The surface this binder covers is a largely hydrophobic stretch of helices and neighbouring strands, with charged side chains around it. It belongs to ribonuclease P protein subunit p14, part of the enzyme that trims precursor tRNAs.

The target sequence is: MEKIPVLPATYERVVYKNPSEHHYMKVRLEFQERGIGLNAAQFKQLLISALKDLFGEVGAALPLDILTYEEKTLLAILRICSSGLVKLWSSLTLLGSYQGKKCAFRVIQVSPFLLALSGNSRELVLD

The starting design, a minibinder of 71 residues, is: SRAAIAARLRRFVEEAERAIEENGGPIAIADAEQVTRRDDETRRVVSMELYDANGRLLRSADFRAYYDDDQ

Folding the sequences together gives this model.
């Protein structure tokens, strides 16, 4: 059994002749302490800072949109140009603190299609 | 360490972006995360996998993400 269940139930990937212009990521920011919140502007600035910390001004300049953001759950759907997807993903993986508070991003889903992110069908449960 | 992880991430990103550009078509990305908690440490492992249009693995890497400390 894989260490992470599931995942794409099938390993087959759909082949597209024309690459998508954008990719969409569903993410959640998790803090070690409870009760820490960010408004949408702070959340976007955190993302830009994470990109800048790893890739400098090239990362900070990547077009990045927050399509939805829920302050109570720190859950967001992001849109990034496809050429910046791997930079964004790696920057979120490296991030470990915000304003002195320990945190980490959980990347829940990635897709070139926004509607594919409508459900949370695969949660990792370790405890 | 964080600096060593960052260096590995940058190299992985350079290789992945080159593979994506050379492939010219859609790339599938799979992400897997496992969180292990123990009295003495908490660790998160993020697996990044890139596949080509035929489902062949182009690149993969595992990274440790920390939010307690980087040790």
């Amino acid at each position: 059994m894989e260490k992470i269940p599931v995942l794409p139930a099938t390993y087959e990937r759909v082949v597209y002749k024309n690459p998508s212009e954008h990719h969409y990521m569903k993410v959640r920011l998790e803090f070690q302490e409870r009760g820490i919140g960010l408004n949408a502007a702070q959340f976007k600035q955190l993302l830009i800072s994470a990109l800048k910390d790893l890739f400098g001004e090239v990362g900070a300049a990547l077009p990045l949109d927050i399509l939805t953001y829920e302050e109570k759950t720190l859950l967001a759907i992001l849109r990034i140009c496809s050429s910046g997807l791997v930079k964004l993903w790696s920057s979120l993986t490296l991030l470990g603190s915000y304003q002195g508070k320990k945190c980490a991003f959980r990347v829940i889903q990635v897709s070139p299609f926004l509607l594919a992110l409508s459900g949370n069908s695969r949660e990792l449960v370790l405890d | 360490s964080r600096a060593a992880i960052a260096a590995r991430l940058r190299r992985f990103v350079e290789e992945a972006e080159r593979a994506i550009e050379e492939n010219g078509g859609p790339i599938a990305i799979a992400d897997a995360e496992q969180v292990t908690r123990r009295d003495d440490e908490t660790r998160r492992v993020v697996s990044m996998e890139l596949y080509d249009a035929n489902g062949r693995l182009l690149r993969s890497a595992d990274f440790r993400a920390y939010y307690d400390d980087d040790q």

Every structure and binding outcome here comes from prediction, and none has been measured.

In the starting model, the binder's first helix lies across target L54, F55, V86, S90 and L94, and its E17 forms a salt bridge with target K87. A loop and the second strand meet target W89, while the second helix reaches the area around target K102. Each trial edits the best design so far and is compared with it.

If T42D is made, would you predict a stronger or weaker binder? Stronger. The threonine, in a binder loop, has no lasting contact with the target, and the aspartate only grazes target Q32. The binder shifts, and its Y67 comes away from that same glutamine. These contacts do not explain the gain. T42D is carried forward.

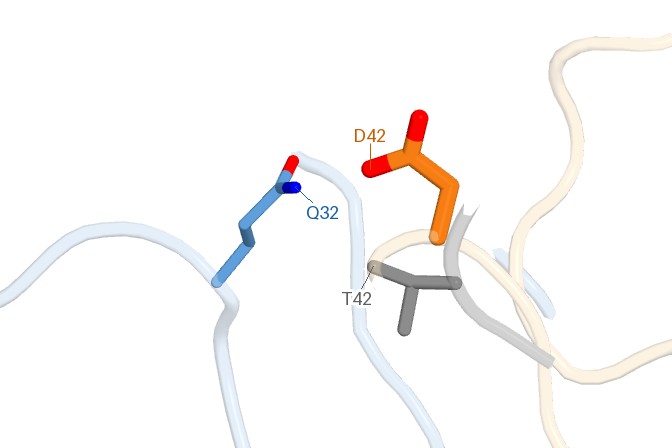
T42D beside target Q32, with the old side chain in gray, the new one in orange and the target's residues in blue. Dashes in these pictures mark polar contacts in a single prediction; some don't hold up in repeat predictions, and the text doesn't count them.

Would you expect R44P to loosen the binder's hold? No, the predicted hold is about the same. In the best design so far, this loop arginine sits near target R106, another positive charge. Proline removes that pairing and makes no steady contact, while binder I29 gains a backbone hydrogen bond to target H23. Any benefit may be offset by constraining the loop, and the edit is not kept.

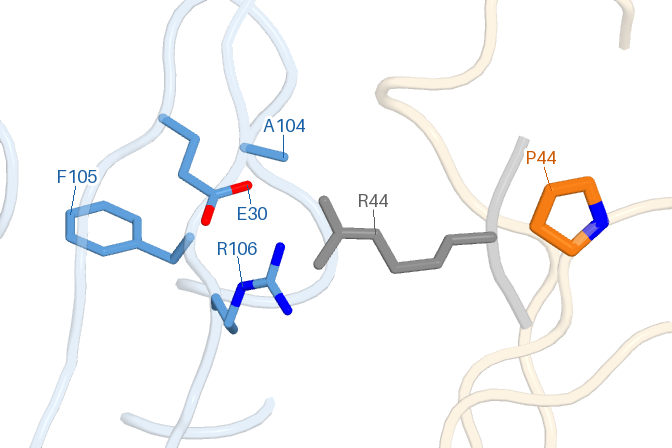
R44P with target E30, A104, F105 and R106.

Would Q34E with Y67Q leave the binder binding any differently from the best design so far? Yes, more weakly, by prediction. In the first strand, Q34 brushes target Y11, whereas the glutamate rests against target V107 in a shifted pose. In the second helix, Y67 lies against target K102 and C103, but its replacement scarcely reaches target A104. Losing the aromatic packing or placing a charge beside valine could each be costly, and the trial cannot separate them. Both edits are dropped.

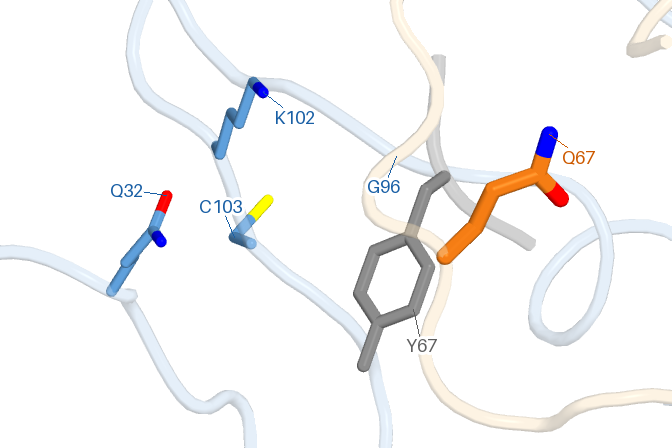
Y67Q with target Q32, G96, K102 and C103.

Is A6S with A16L expected to enhance or reduce affinity? It is expected to reduce it greatly. These alanines sit on the first helix, A6 against target L94 and A16 against target V86. The variant cannot be placed reliably on the target, so its contacts are unknown. Serine may be too polar for its spot, or leucine too bulky for a close fit. Both alanines stay.

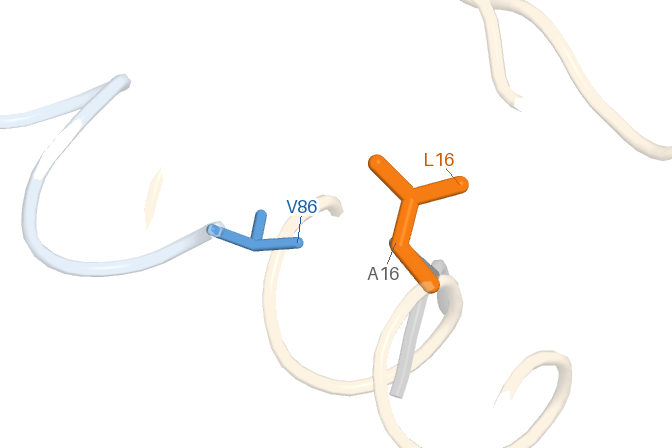
A16L beside target V86.

Does D69W make this a better binder in the model? No, it is much the same. The aspartate, in the binder's tail, has no steady partner on the target. Although the pose shifts, even the large tryptophan only skims target K102, which probably buries too little surface to matter. The best design so far is unchanged.

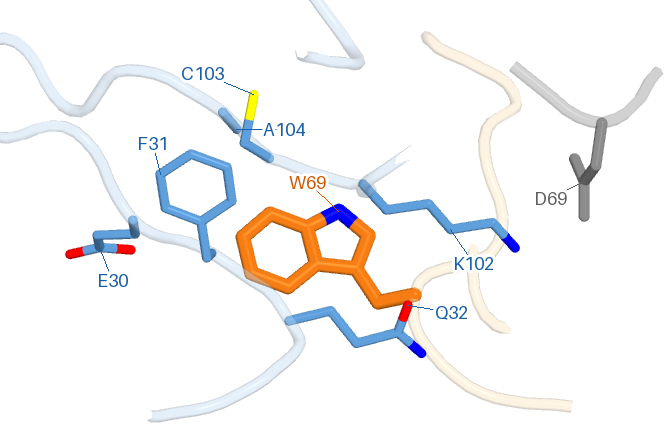
D69W near target Q32, K102 and A104, with the old binder laid onto the new pose.

With R37I, would you call the predicted binding stronger or weaker? Much weaker. This first-strand arginine makes no steady target contact, yet the isoleucine variant has no dependable bound arrangement. The contacts offer no explanation, though an effect on the binder's own fold is possible. R37 is retained.

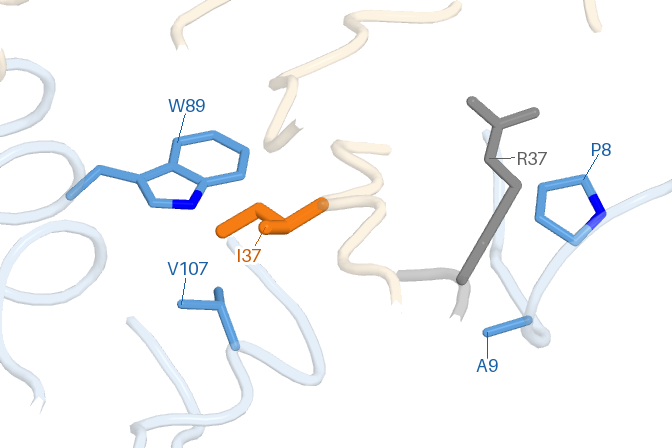
R37I with target P8, A9, W89 and V107, the variant laid onto the earlier design's pose.

Would you expect D69L to loosen the hold on the target? No, the modelled hold is essentially unchanged. Unlike the aspartate, leucine settles among target E30, Q32, K102, C103 and A104. The pose shifts, adding hydrogen bonds from the backbone of binder I29 to target H23 and from binder Q34 to target W89. Added contacts need not improve a design, perhaps here because pinning down a flexible tail has its own cost. The edit is set aside.

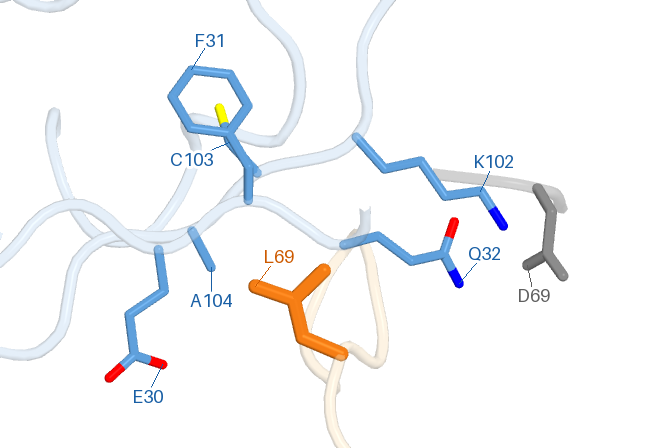
D69L among target E30, Q32, K102, C103 and A104, with the old binder laid onto the new pose.

Would V13L with L50G change how well the binder binds? Yes, it is predicted to bind far more weakly. On the first helix, V13 fits against target F55 and V86, while the leucine meets V86, W89 and S90 in a different pose. On the second strand, glycine gives up the light touch of L50 on target V86. The longer side chain may displace the helix, or glycine may destabilize the strand. Neither edit is kept.

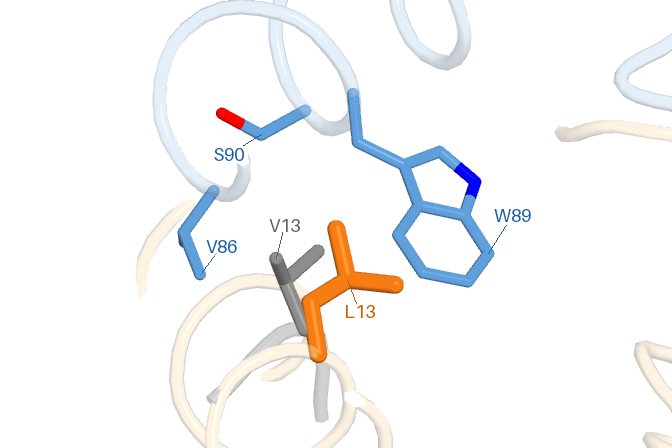
V13L with target V86, W89 and S90, the old binder laid onto the new pose.

Should I27S be expected to raise or lower affinity? It is expected to raise it. Neither side chain at this loop position holds a contact with the target, but the pose shifts and its neighbours engage. Binder P26 meets target S83, I29 forms a backbone hydrogen bond to target H23, and farther off V13 reaches target K87. The benefit appears indirect, perhaps because a small polar residue lets the loop settle. I27S joins T42D in the best design so far.

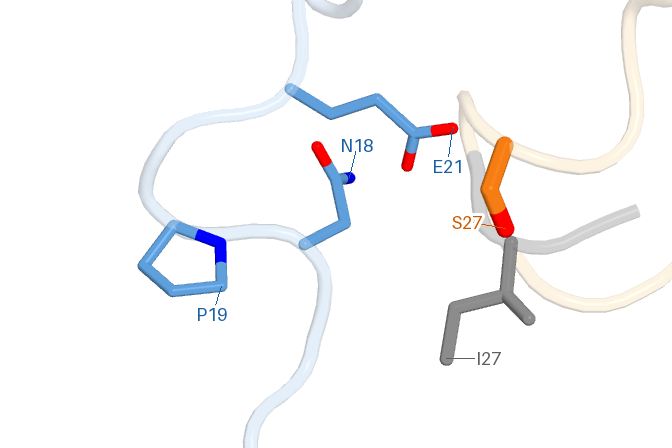
I27S near target N18, P19 and E21.

Does M48L make for a better binder? No, the prediction is a worse one. Both side chains on the second strand lie against target W89 and T93, but their surroundings change. Binder F12 moves from target V86 to W89, V13 leaves target K87, and Q34 loses a hydrogen bond to target W89. Flexible, unbranched methionine may fit beside the tryptophan better than leucine does. M48 stays.

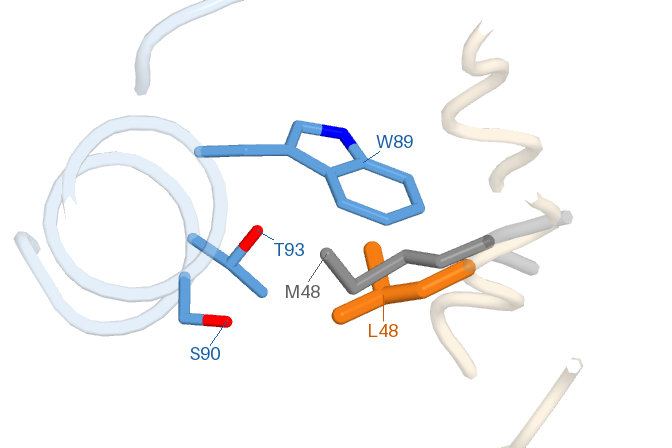
M48L with target W89, S90 and T93.

If E41M is made, is the modelled binder stronger or weaker? Weaker. The loop glutamate has a backbone hydrogen bond to target Q32, and methionine keeps no steady contact. Also lost are the salt bridge from binder D42 to target K102, the hydrogen bond from binder R44 to the backbone of target L95, and the packing of binder Y67 against target Q32. Glutamate may help position this whole polar loop, and it is retained.

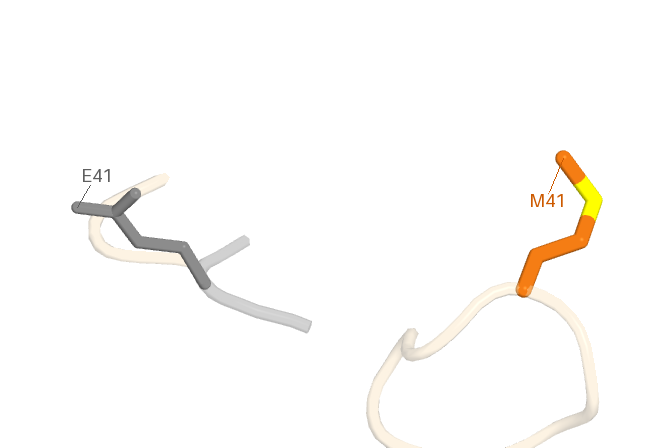
E41M with the old binder laid onto the new pose and no target residue close enough to draw.

Would you expect A32F with D69Q to loosen the binder's grip? Yes, the predicted grip loosens. The loop alanine touches target W89 and V110, and phenylalanine adds L85, while the tail edit removes a faint contact with target K102. Binder L9 gains target L54, but A6 leaves target L94, V13 leaves target K87, and E41 loses its bond to target Q32. The ring may nudge the binder out of place, although neither edit is tested alone. Both are discarded.

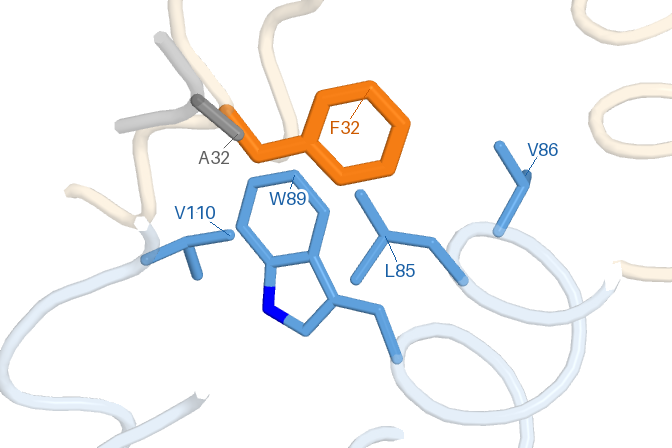
A32F with target L85, V86, W89 and V110.

Would P26L bind any differently from the best design so far? Yes, more weakly in the model. Proline and leucine both sit against target S82 and S83, so the local contacts do not explain it. Elsewhere, binder E41 and R44 lose their hydrogen bonds to target Q32 and L95. Proline's rigid ring may hold this loop in a useful shape, and P26 stays.

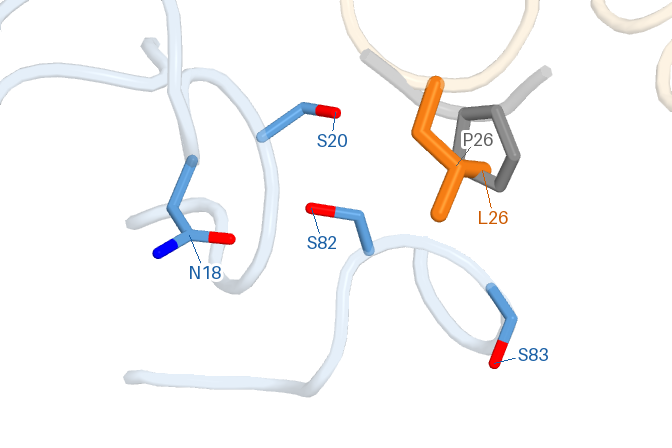
P26L with target N18, S20, S82 and S83.

Is A6I expected to be affinity-enhancing or affinity-reducing? It is expected to be reducing. Isoleucine keeps the alanine's contact with target L94 and adds target L54, which binder L9 also gains. However, binder R2 and I5 lose target L94, and L9 loses target S90. The bulkier side chain seems to prop the start of the helix away from the surface. The edit is dropped.

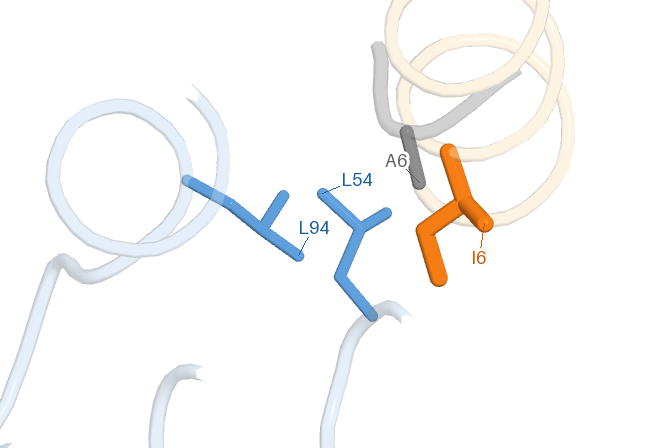
A6I beside target L54 and L94.

Do V45P and R59A together make a better binder? Yes, by prediction they do. The loop valine has no steady contact, whereas proline rests on target T93. Position 59, in the third strand, engages the target in neither form. As the pose shifts, binder F12 meets target W89, and R43 gains a salt bridge to target E30 and packing against A104. Binder Q34 leaves target V107, and R44 leaves target L95 and A104. Proline offers the more visible explanation, but the credit belongs to the pair, and both are carried forward.

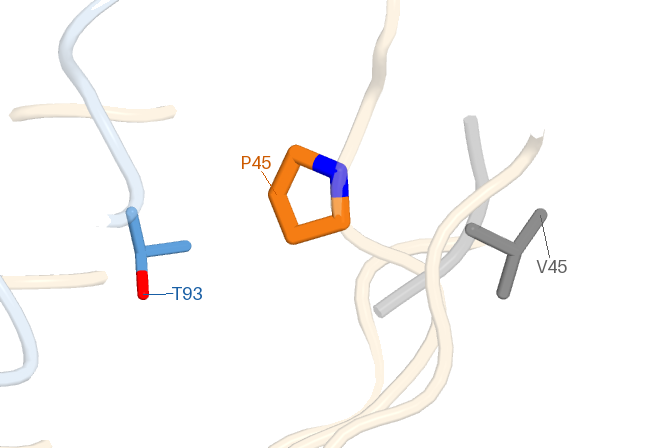
V45P beside target T93.

If L9R is made, would you predict stronger or weaker binding? Far weaker. Leucine sits midway along the first helix, against target S90 and L94. With arginine there, no trustworthy pose emerges. The likely cause is a long, charged side chain in a spot that suits hydrophobic packing. L9 is retained.

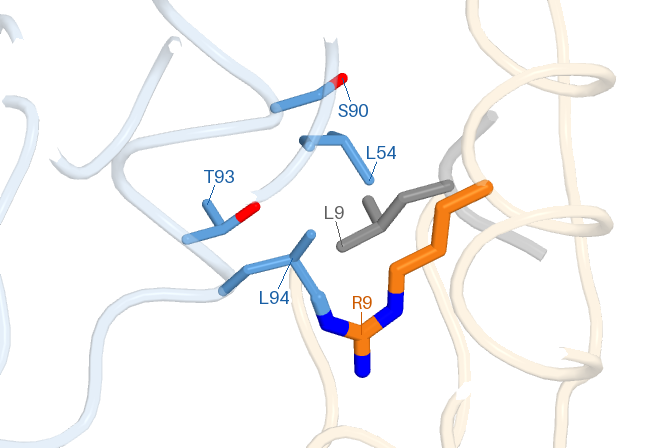
L9R with target L54, S90, T93 and L94.

Would you expect Q34M to loosen the hold? No, it is predicted to tighten it. The first-strand glutamine hydrogen bonds to target W89 and T93, whereas methionine nestles among target L85, W89 and V110. In the shifted pose, binder T36 bonds to target W89, R38 bonds to the backbone of target T93, and L9 reaches target L54. Binder A6, P26 and I29 lose contact with target L94, S83 and L85, respectively. Methionine plausibly suits this hydrophobic patch while its strand neighbours take over the hydrogen bonding. The edit is kept.

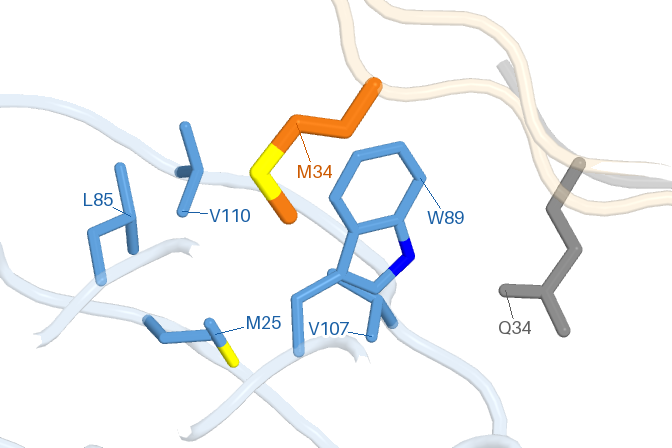
Q34M with target M25, L85, W89, V107 and V110, the old binder laid onto the new pose.

The best design overall carries I27S, Q34M, T42D, V45P and R59A. It is predicted to bind far better than the start, with a confidently modelled interface.

Its sequence is: SRAAIAARLRRFVEEAERAIEENGGPSAIADAEMVTRRDDEDRRPVSMELYDANGRLLASADFRAYYDDDQ

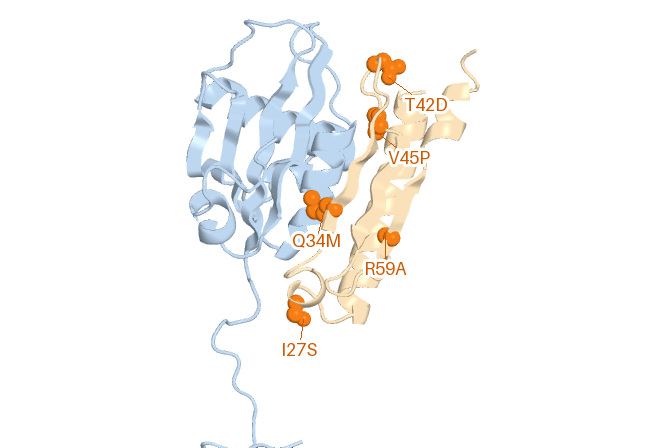
The whole final complex, with the target in pale blue, the binder in pale orange and the side chains that differ from the start as orange spheres.

Against this target, the predictions favor a binder helix with a close-fitting hydrophobic face. Binder I5, L9, V13 and A16 cover target L94, L54, S90, F55 and V86, while binder R10 bonds to the backbone of target L54 and E17 pairs with target K87. They also favor surrounding target W89 with the nonpolar side chains of binder F12, M34, M48 and L50, with methionine preferred to glutamine at 34 and to leucine at 48. Around that patch, binder T36, R38 and the backbone of I29 supply hydrogen bonds to target W89, T93 and H23.

In the binder's loops, the models prefer proline at 26, serine at 27, acidic residues at 41 and 42, and proline at 45 in company with alanine at strand position 59. They argue against a positive charge at 9, extra bulk at 6 and isoleucine in place of R37. Larger residues at 13, 16 and 32 also look risky, though each is seen only alongside another edit, and hydrophobic side chains at tail position 69 bring no predicted gain.